# Side-chain replacements in a nanobody against a YraN family protein

Target, a YraN family protein from an unclassified Helicobacter: MNTRGQLAEDLACQYLQKHGCAIICHNFFSPYGEIDIIALKDEVLHFIEVKSRAKDEPLYAVTPSKLQKIQQTIGFYFQKNPSDDLAFCIDVLTLKGELPNCQFEWIQNIIF

Starting binder, a nanobody of 112 residues: EVQLVESGGGLVQAGGSLRLSCVASGITVSTAILAWYRQPPGNERDWVATIDGETISYADSVKGRFTVSRDNAKNTLYLQMNSLEPEDTATYYCWDIRRSIWGQGTLVTVSS

Folding the sequences together gives this model.
């Protein structure tokens, strides 16, 4: 059984692949939190938060607390995969509207 | 020269199992970021799984049924596929993500 969240993440992976990304990990967990998708594009690791929102909801913003958890989880990823000598960034990918015919907005490198 | 050669595909009844192999040359399987993708007839390639260091991640559609492993001595990546369903019918590809090198694929057909 797929929830709206699971469908959104599946659609996000498809979108990212179509836009030149290779999927590294879906739902990467750490003691500090989770990262929805890790993808590689042009030698840059993208750590992506996926948000599904209705057409009339305001745009998603990453809170300072959530960002800290993401950053800690990125550190955990590199501990487990030390051979990855890649630059990275933190992104938000928003799916707006009714799935699967939603609007995608990929906001790359939200902090750096 | 880097090459990836898939094998192990074939015809299997629903509920059955197959193990696919991807033999690599010119790269070291234990240090590469490698993925399995599949292309169902008449459709685009879909992500199946990725292995990066100690991290293995699966598409939701195959979680619990498919397992990725490596044999470093044979420089080979495996995909163990259990509980196969007709929708698993596809050509399966091994991919070196950073080098952007694909194998030629191996066809898996699951009959009902």
């Amino acid at each position: 059984m797929n929830t709206r969240g699971q469908l959104a993440e599946d659609l996000a992976c498809q979108y990212l692949q179509k836009h030149g990304c290779a999927i590294i990990c879906h739902n990467f967990f750490s003691p500090y939190g989770e990262i929805d998708i890790i993808a590689l594009k042009d030698e840059v690791l993208h750590f992506i938060e996926v948000k599904s929102r209705a057409k009339d909801e305001p745009l998603y913003a990453v809170t300072p607390s959530k960002l800290q958890k993401i950053q800690q989880t990125i550190g955990f990823y590199f501990q487990k995969n030390p051979s990855d000598d890649l630059a990275f960034c933190i992104d938000v990918l928003t799916l707006k509207g009714e799935l699967p015919n939603c609007q995608f907005e990929w906001i790359q490198n939200i902090i750096f | 020269e880097v090459q990836l050669v898939e094998s192990g595909g074939g015809l299997v009844q629903a509920g059955g199992s197959l193990r696919l192999s991807c033999v690599a040359s010119g790269i070291t399987v234990s240090t590469a970021i490698l993925a399995w993708y599949r292309q169902p007839p008449g459709n685009e390639r879909d992500w199946v799984a990725t292995i990066d260091g100690e991290t293995i991640s699966y598409a939701d559609s195959v979680k619990g049924r498919f397992t990725v492993s490596r044999d470093n001595a044979k420089n080979t990546l495996y995909l163990q596929m259990n509980s196969l369903e007709p929708e698993d019918t596809a050509t399966y590809y091994c991919w070196d993500i950073r080098r952007s090198i694909w194998g030629q694929g191996t066809l898996v057909t699951v009959s009902s």

Residues are numbered sequentially along each chain, not by an antibody scheme. All structures and effects described here are predictions, and none has been tested experimentally.

The site has two main parts. Target strand residues, including Ala22 to His26, Phe28 and Leu40, meet the binder's CDR2 and CDR3 loops and framework Trp47. Beside them, target Tyr77, Lys80 and the loop beginning at Asn81 offer polar groups to CDR2. Each variant is made from, and compared with, the best design so far, called the incumbent.

## Ile33 to Tyr and Gly53 to Arg

Binder Ile33, in CDR1, grazes target Ile24 and Asp84, while Gly53, in CDR2, just reaches target Asn81. In the model, replacing both seems to hurt binding.

The nanobody adopts a different pose, with Tyr33 against target Phe88 and Phe112 and Arg53 lacking a lasting partner. Either larger side chain might have disturbed the original fit. The starting design remains the incumbent.

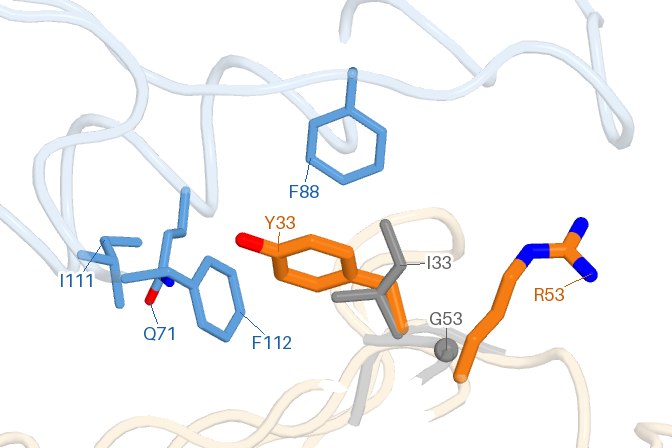
Ile33 to Tyr and Gly53 to Arg, with the old binder laid onto the new pose: old side chains gray, new ones orange, and target Gln71, Phe88, Ile111 and Phe112 blue. Dashes in these pictures mark polar contacts in a single prediction; only those that persist from model to model count as bonds in the text.

## Asp52 to Leu

Asp52, in CDR2, hydrogen-bonds to target Tyr77 and rests against target Asn81, but lies near the like charge of target Asp84. With leucine here, the binder is expected to bind far less avidly than the incumbent.

No reliable pose emerges. Leucine is similar in size and removes the repulsion, but its side chain cannot hydrogen-bond, which suggests that polarity matters here.

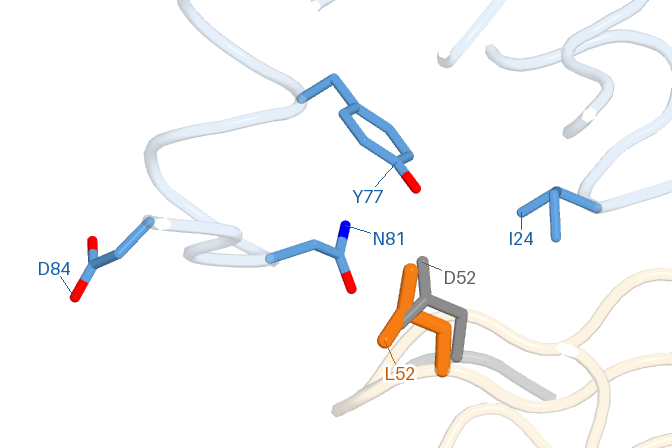
Asp52 to Leu, beside target Ile24, Tyr77, Asn81 and Asp84.

## Asp52 to Gly and Arg98 to Gly

Asp52 bonds to target Tyr77, while Arg98, in CDR3, forms a salt bridge with target Glu43 and lies against target Leu86. The double glycine variant shows a large loss in predicted affinity.

The binder cannot be placed with confidence. Glycine removes both side chains and may loosen both loops, but the two effects cannot be separated.

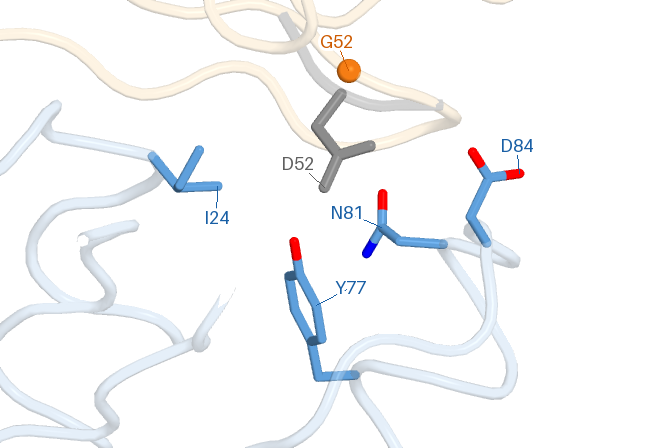
Asp52 to Gly, with target Ile24, Tyr77, Asn81 and Asp84.

## Gly53 to Thr and Ile97 to Leu

Gly53 brushes target Asn81, and Ile97, in CDR3, sits on a hydrophobic patch of target Ala22, Ile24 and Leu40. The computed effect on binding is strongly unfavorable.

There is no dependable pose to explain why. Leucine's different branching may fit the patch poorly, or threonine may restrict the CDR2 backbone.

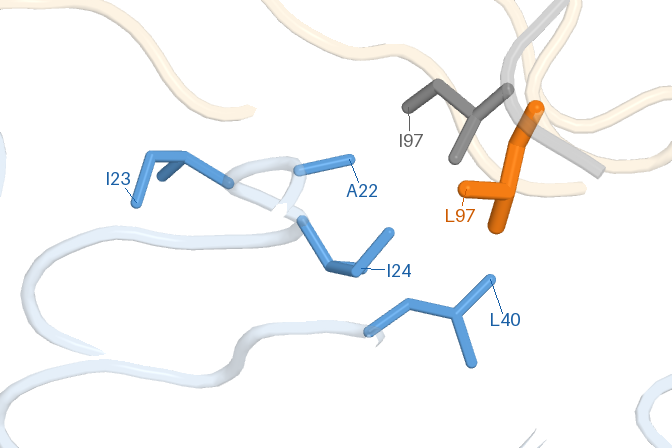
Ile97 to Leu, laid onto the earlier pose, with target Ala22, Ile23, Ile24 and Leu40.

## Gly53 to Arg

Gly53, with its faint contact to target Asn81, is now replaced alone. The change seems to matter little for predicted binding.

Arg53 lies along target Asn81 and Pro82, hydrogen-bonding to their backbones and to target Ser83. Binder Asp52 is no longer close to target Asp84, but binder Glu54 loses its backbone bond to target Asn81. Gains and losses may cancel, and the incumbent stays.

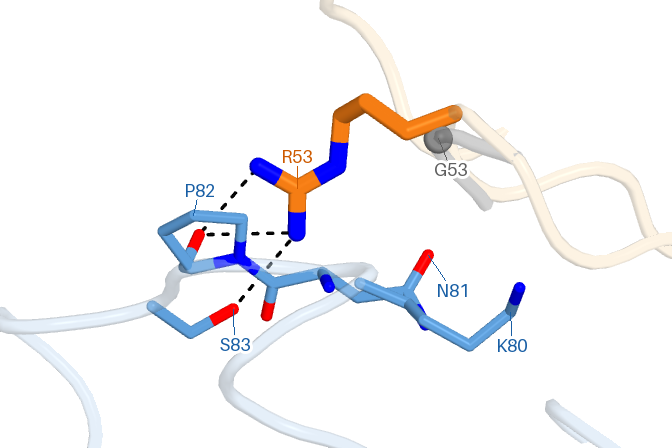
Gly53 to Arg, beside target Lys80, Asn81, Pro82 and Ser83.

## Asp52 to Val and Ser57 to Thr

Asp52 bonds to target Tyr77. Ser57, also in CDR2, touches target Cys25 and hydrogen-bonds to the backbone of target His26. This variant is predicted to bind much less avidly than the incumbent.

Its pose is uncertain. Valine, like leucine, plausibly fails to supply a polar group at position 52, although threonine's extra methyl could also crowd position 57.

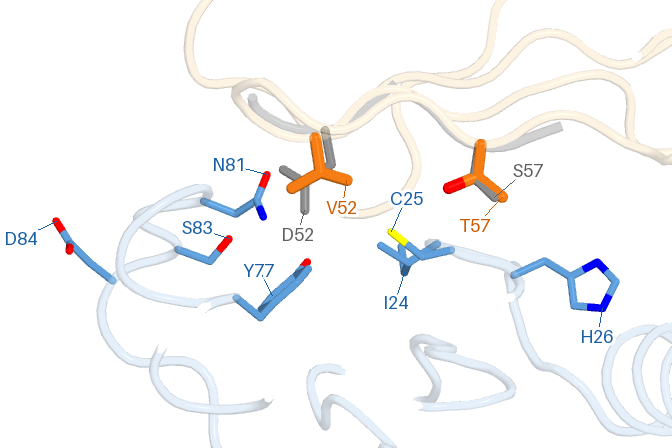
Asp52 to Val and Ser57 to Thr, with target Cys25, His26, Tyr77 and Asn81.

## Ile33 to Tyr

Ile33, in marginal contact with target Ile24 and Asp84, is the only residue changed. The result is a large drop in computed affinity.

The model settles on no trustworthy pose. A position that makes little contact can still have little room, and the aromatic ring is probably too bulky for the original arrangement.

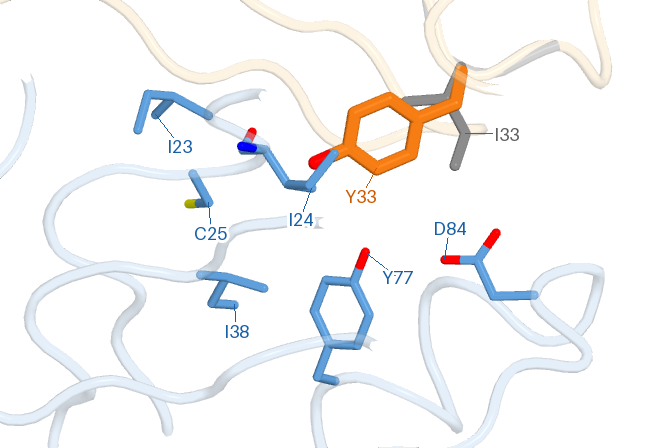
Ile33 to Tyr, laid onto the earlier pose, near target Ile24, Ile38, Tyr77 and Asp84.

## Ile33 to Leu and Thr55 to Asp

Ile33 skims target Ile24, while Thr55, in CDR2, leans on target Phe28 and hydrogen-bonds to target Asn81. The prediction for binding is strongly unfavorable.

No convincing complex is found. A charge beside the target's aromatic ring could be costly to desolvate, though the leucine may share responsibility.

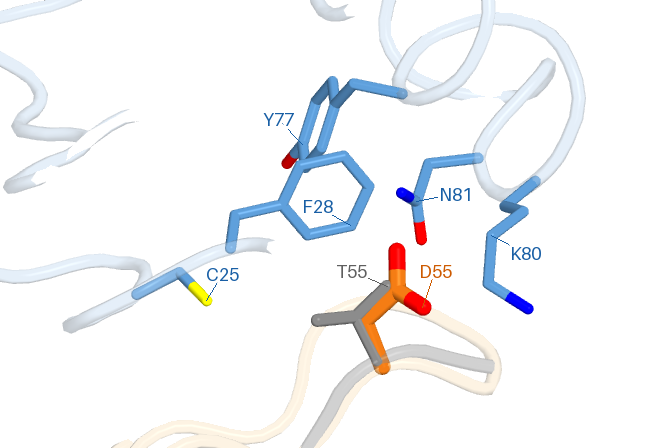
Thr55 to Asp, laid onto the earlier pose, with target Phe28, Tyr77, Lys80 and Asn81.

## Asp52 to Ser and Thr55 to Asp

Asp52 and Thr55 both contact target Asn81, and they reach target Tyr77 and Phe28, respectively. Replacing the pair appears to weaken modelled binding.

Both new residues hydrogen-bond to target Asn81, and Asp55 gains a salt bridge with target Lys80. Their contacts with the two aromatic residues are gone, however, and the new ion pair apparently does not compensate.

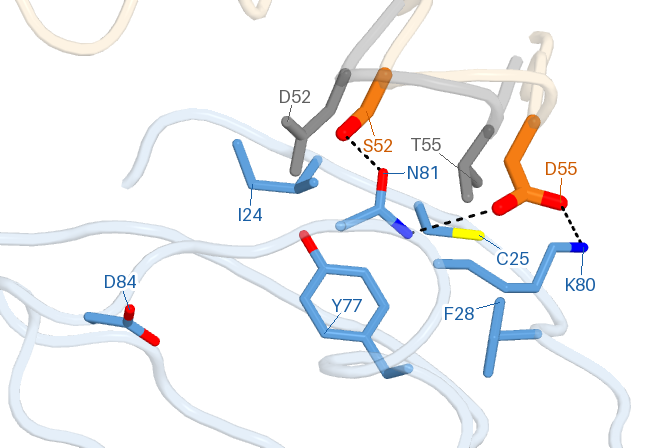
Asp52 to Ser and Thr55 to Asp, among target Phe28, Tyr77, Lys80 and Asn81.

## Asp52 to His and Ser100 to Lys

Asp52 bonds to target Tyr77 near the negative charge of target Asp84, whereas Ser100, in CDR3, has no regular partner. This variant is expected to bind more avidly than the incumbent.

His52 hydrogen-bonds to target Tyr77 and Ser83 and packs against target Tyr77 and Asn81. Lys100 only grazes target Asp42. Histidine plausibly helps by keeping polarity without the repulsion, but neither replacement is tested alone. Both are carried forward in the new incumbent.

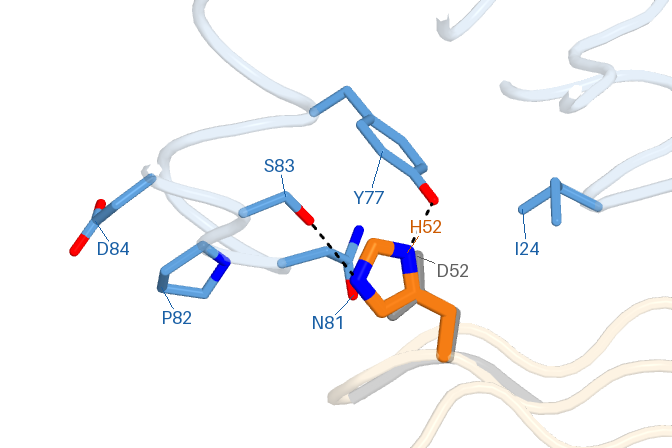
Asp52 to His, with target Tyr77, Asn81, Ser83 and Asp84.

## Gly53 to Arg, alongside His52 and Lys100

In the new incumbent, Gly53 still makes only slight contact with target Asn81. Arginine here brings a gain in predicted affinity.

Arg53 rests on target Asn81 and Pro82 and bonds to the backbone of the latter. The same replacement was neutral earlier, but this time no contact is lost elsewhere, perhaps because the neighboring His52 holds the loop differently. Arg53 joins the incumbent.

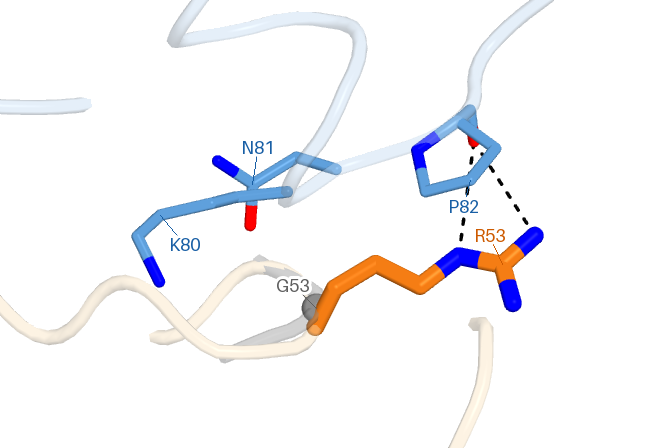
Gly53 to Arg, beside target Lys80, Asn81 and Pro82.

## Thr31 to Asp

Thr31, in CDR1, makes no persistent contact with the target. The computed effect of aspartate on binding is about neutral.

Asp31 finds no partner either, so the position probably lies outside the interface. The replacement is not kept.

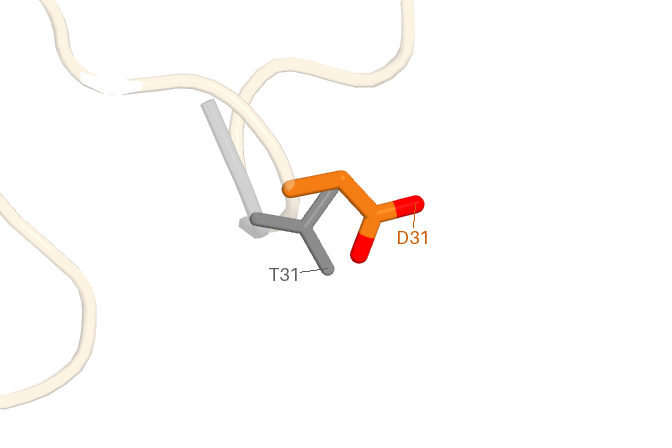
Thr31 to Asp, with no target residue near enough to draw.

## Ile33 to Leu and Arg53 to Asn

Ile33 now lightly touches target Ile24 and Leu86, while Arg53 engages target Asn81 and Pro82. In the prediction, the pair seems to hurt binding.

Leu33 packs against target Ile24, and binder Arg98 against target Glu43, but Asn53 only skims target Lys80 to Pro82. Binder His52 also loses its contacts with target Tyr77 and Ser83. A looser CDR2 likely outweighs the added packing.

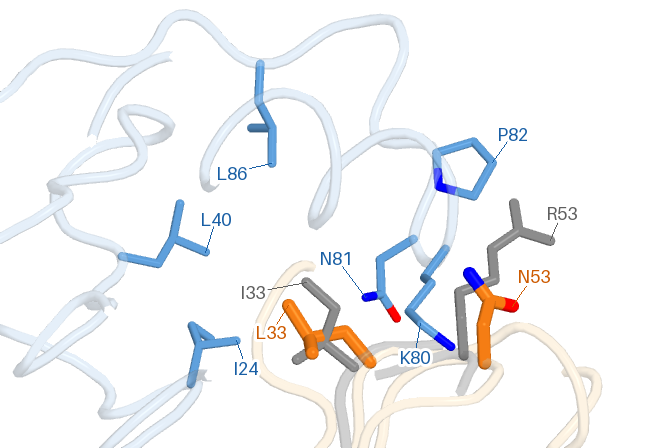
Ile33 to Leu and Arg53 to Asn, with target Ile24, Asn81, Pro82 and Leu86.

## Ile33 to Leu and Thr55 to Ser

Ile33 makes only light contacts, but the incumbent's Thr55 nestles among target Cys25, Phe28 and Tyr77 and bonds to target Asn81 through both backbone and side chain. The variant is predicted to bind far less avidly.

Leu33 again meets target Ile24. Ser55 keeps a bond to target Asn81 but loses the packing, and binder His52 lets go of target Tyr77 and Asn81. Threonine's methyl group may be important, although Leu33 could also be unsettling His52, which loses contacts in the preceding variant too.

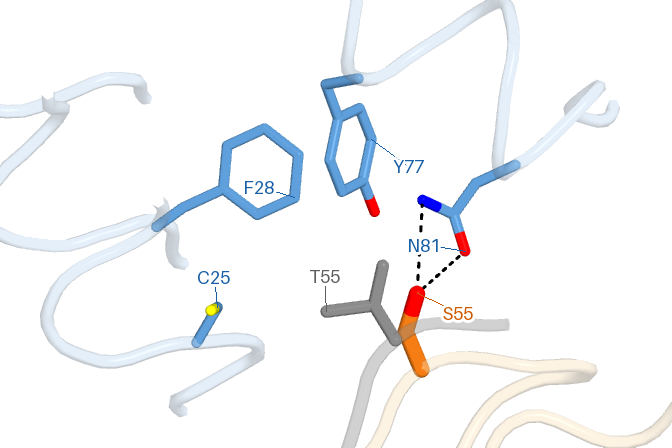
Thr55 to Ser, among target Cys25, Phe28, Tyr77 and Asn81.

## Thr55 to Asp and Arg98 to Val

Thr55 occupies its partly aromatic niche, while Arg98 lies across target Leu40 and Leu86 and pairs with target Glu43. Replacing both gives a large loss in modelled affinity.

The pose is unresolved. Valine cannot form the salt bridge, and aspartate probably suits the niche poorly, so either could be responsible.

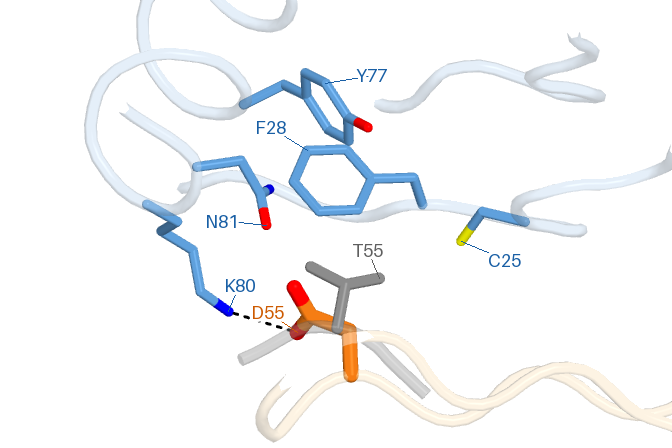
Thr55 to Asp, with target Cys25, Phe28, Tyr77, Lys80 and Asn81.

## Thr55 to Pro and Arg98 to Thr

The same two residues change, Thr55 with its bonds to target Asn81 and Arg98 with its bridge to target Glu43. The predicted effect on binding is again strongly unfavorable.

No pose is secure. Proline lacks both a hydroxyl and a backbone amide hydrogen, and threonine lacks arginine's reach and charge, so both anchors may be lost.

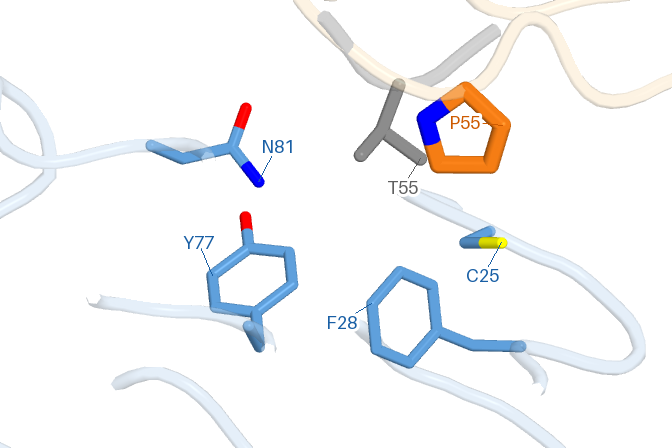
Thr55 to Pro, near target Cys25, Phe28, Tyr77 and Asn81.

## Glu54 to His and Ser57 to Gly

Glu54, in CDR2, forms a salt bridge with target Lys80 and a backbone hydrogen bond to target Asn81. Ser57 contacts target Cys25 and the backbone of target His26. In the model, these replacements seem to help binding.

His54 packs against target Lys80 and retains the backbone bond, while Gly57 merely brushes target Ile24 and Cys25. The contacts do not readily explain the gain, since a salt bridge and a hydrogen bond disappear. Both replacements are kept, and neither can be credited alone.

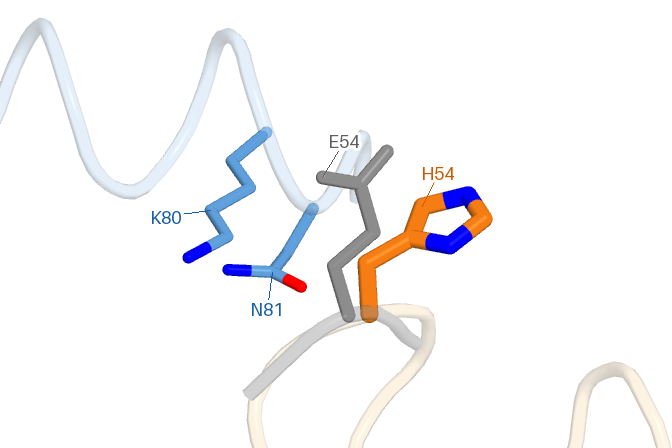
Glu54 to His, beside target Lys80 and Asn81.

## The resulting design and what the target wants

The best design carries His52, Arg53, His54, Gly57 and Lys100. It is predicted to bind far better than the starting nanobody, and its interface is modelled with confidence.

Final sequence: EVQLVESGGGLVQAGGSLRLSCVASGITVSTAILAWYRQPPGNERDWVATIHRHTIGYADSVKGRFTVSRDNAKNTLYLQMNSLEPEDTATYYCWDIRRKIWGQGTLVTVSS

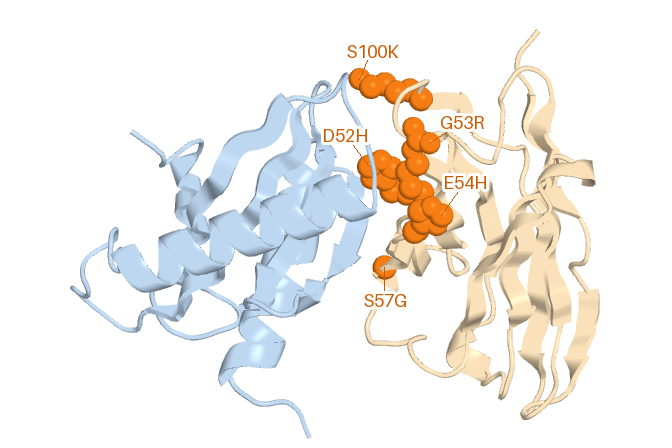
The final complex, with the target pale blue, the binder pale orange and side chains that differ from the start as orange spheres.

The predictions favor a binder that covers the target's strands with nonpolar surface. Binder Trp47, Thr50, Trp95 and Ile97 do this over target Ala22, Ile23, Ile24, His26 and Leu40. The long, positive Arg98 crosses target Leu40 and Leu86 and pairs with target Glu43 and Asp85. Of these binder positions only 97 and 98 are varied, always with another replacement and always with a large predicted loss.

In CDR2, the predictions favor side chains that combine packing with hydrogen bonding: histidine at 52 against target Tyr77 and Ser83, arginine at 53 in that background, and threonine at 55 between target Phe28, Tyr77 and Asn81. Histidine at 54 and glycine at 57 are supported as a pair.

They argue most directly against an aliphatic residue at 52 and a bulky ring at 33. Every combination that replaces Thr55 or puts leucine at 33 also fares worse. A new contact appears worth having only when weighed against what its neighbors give up.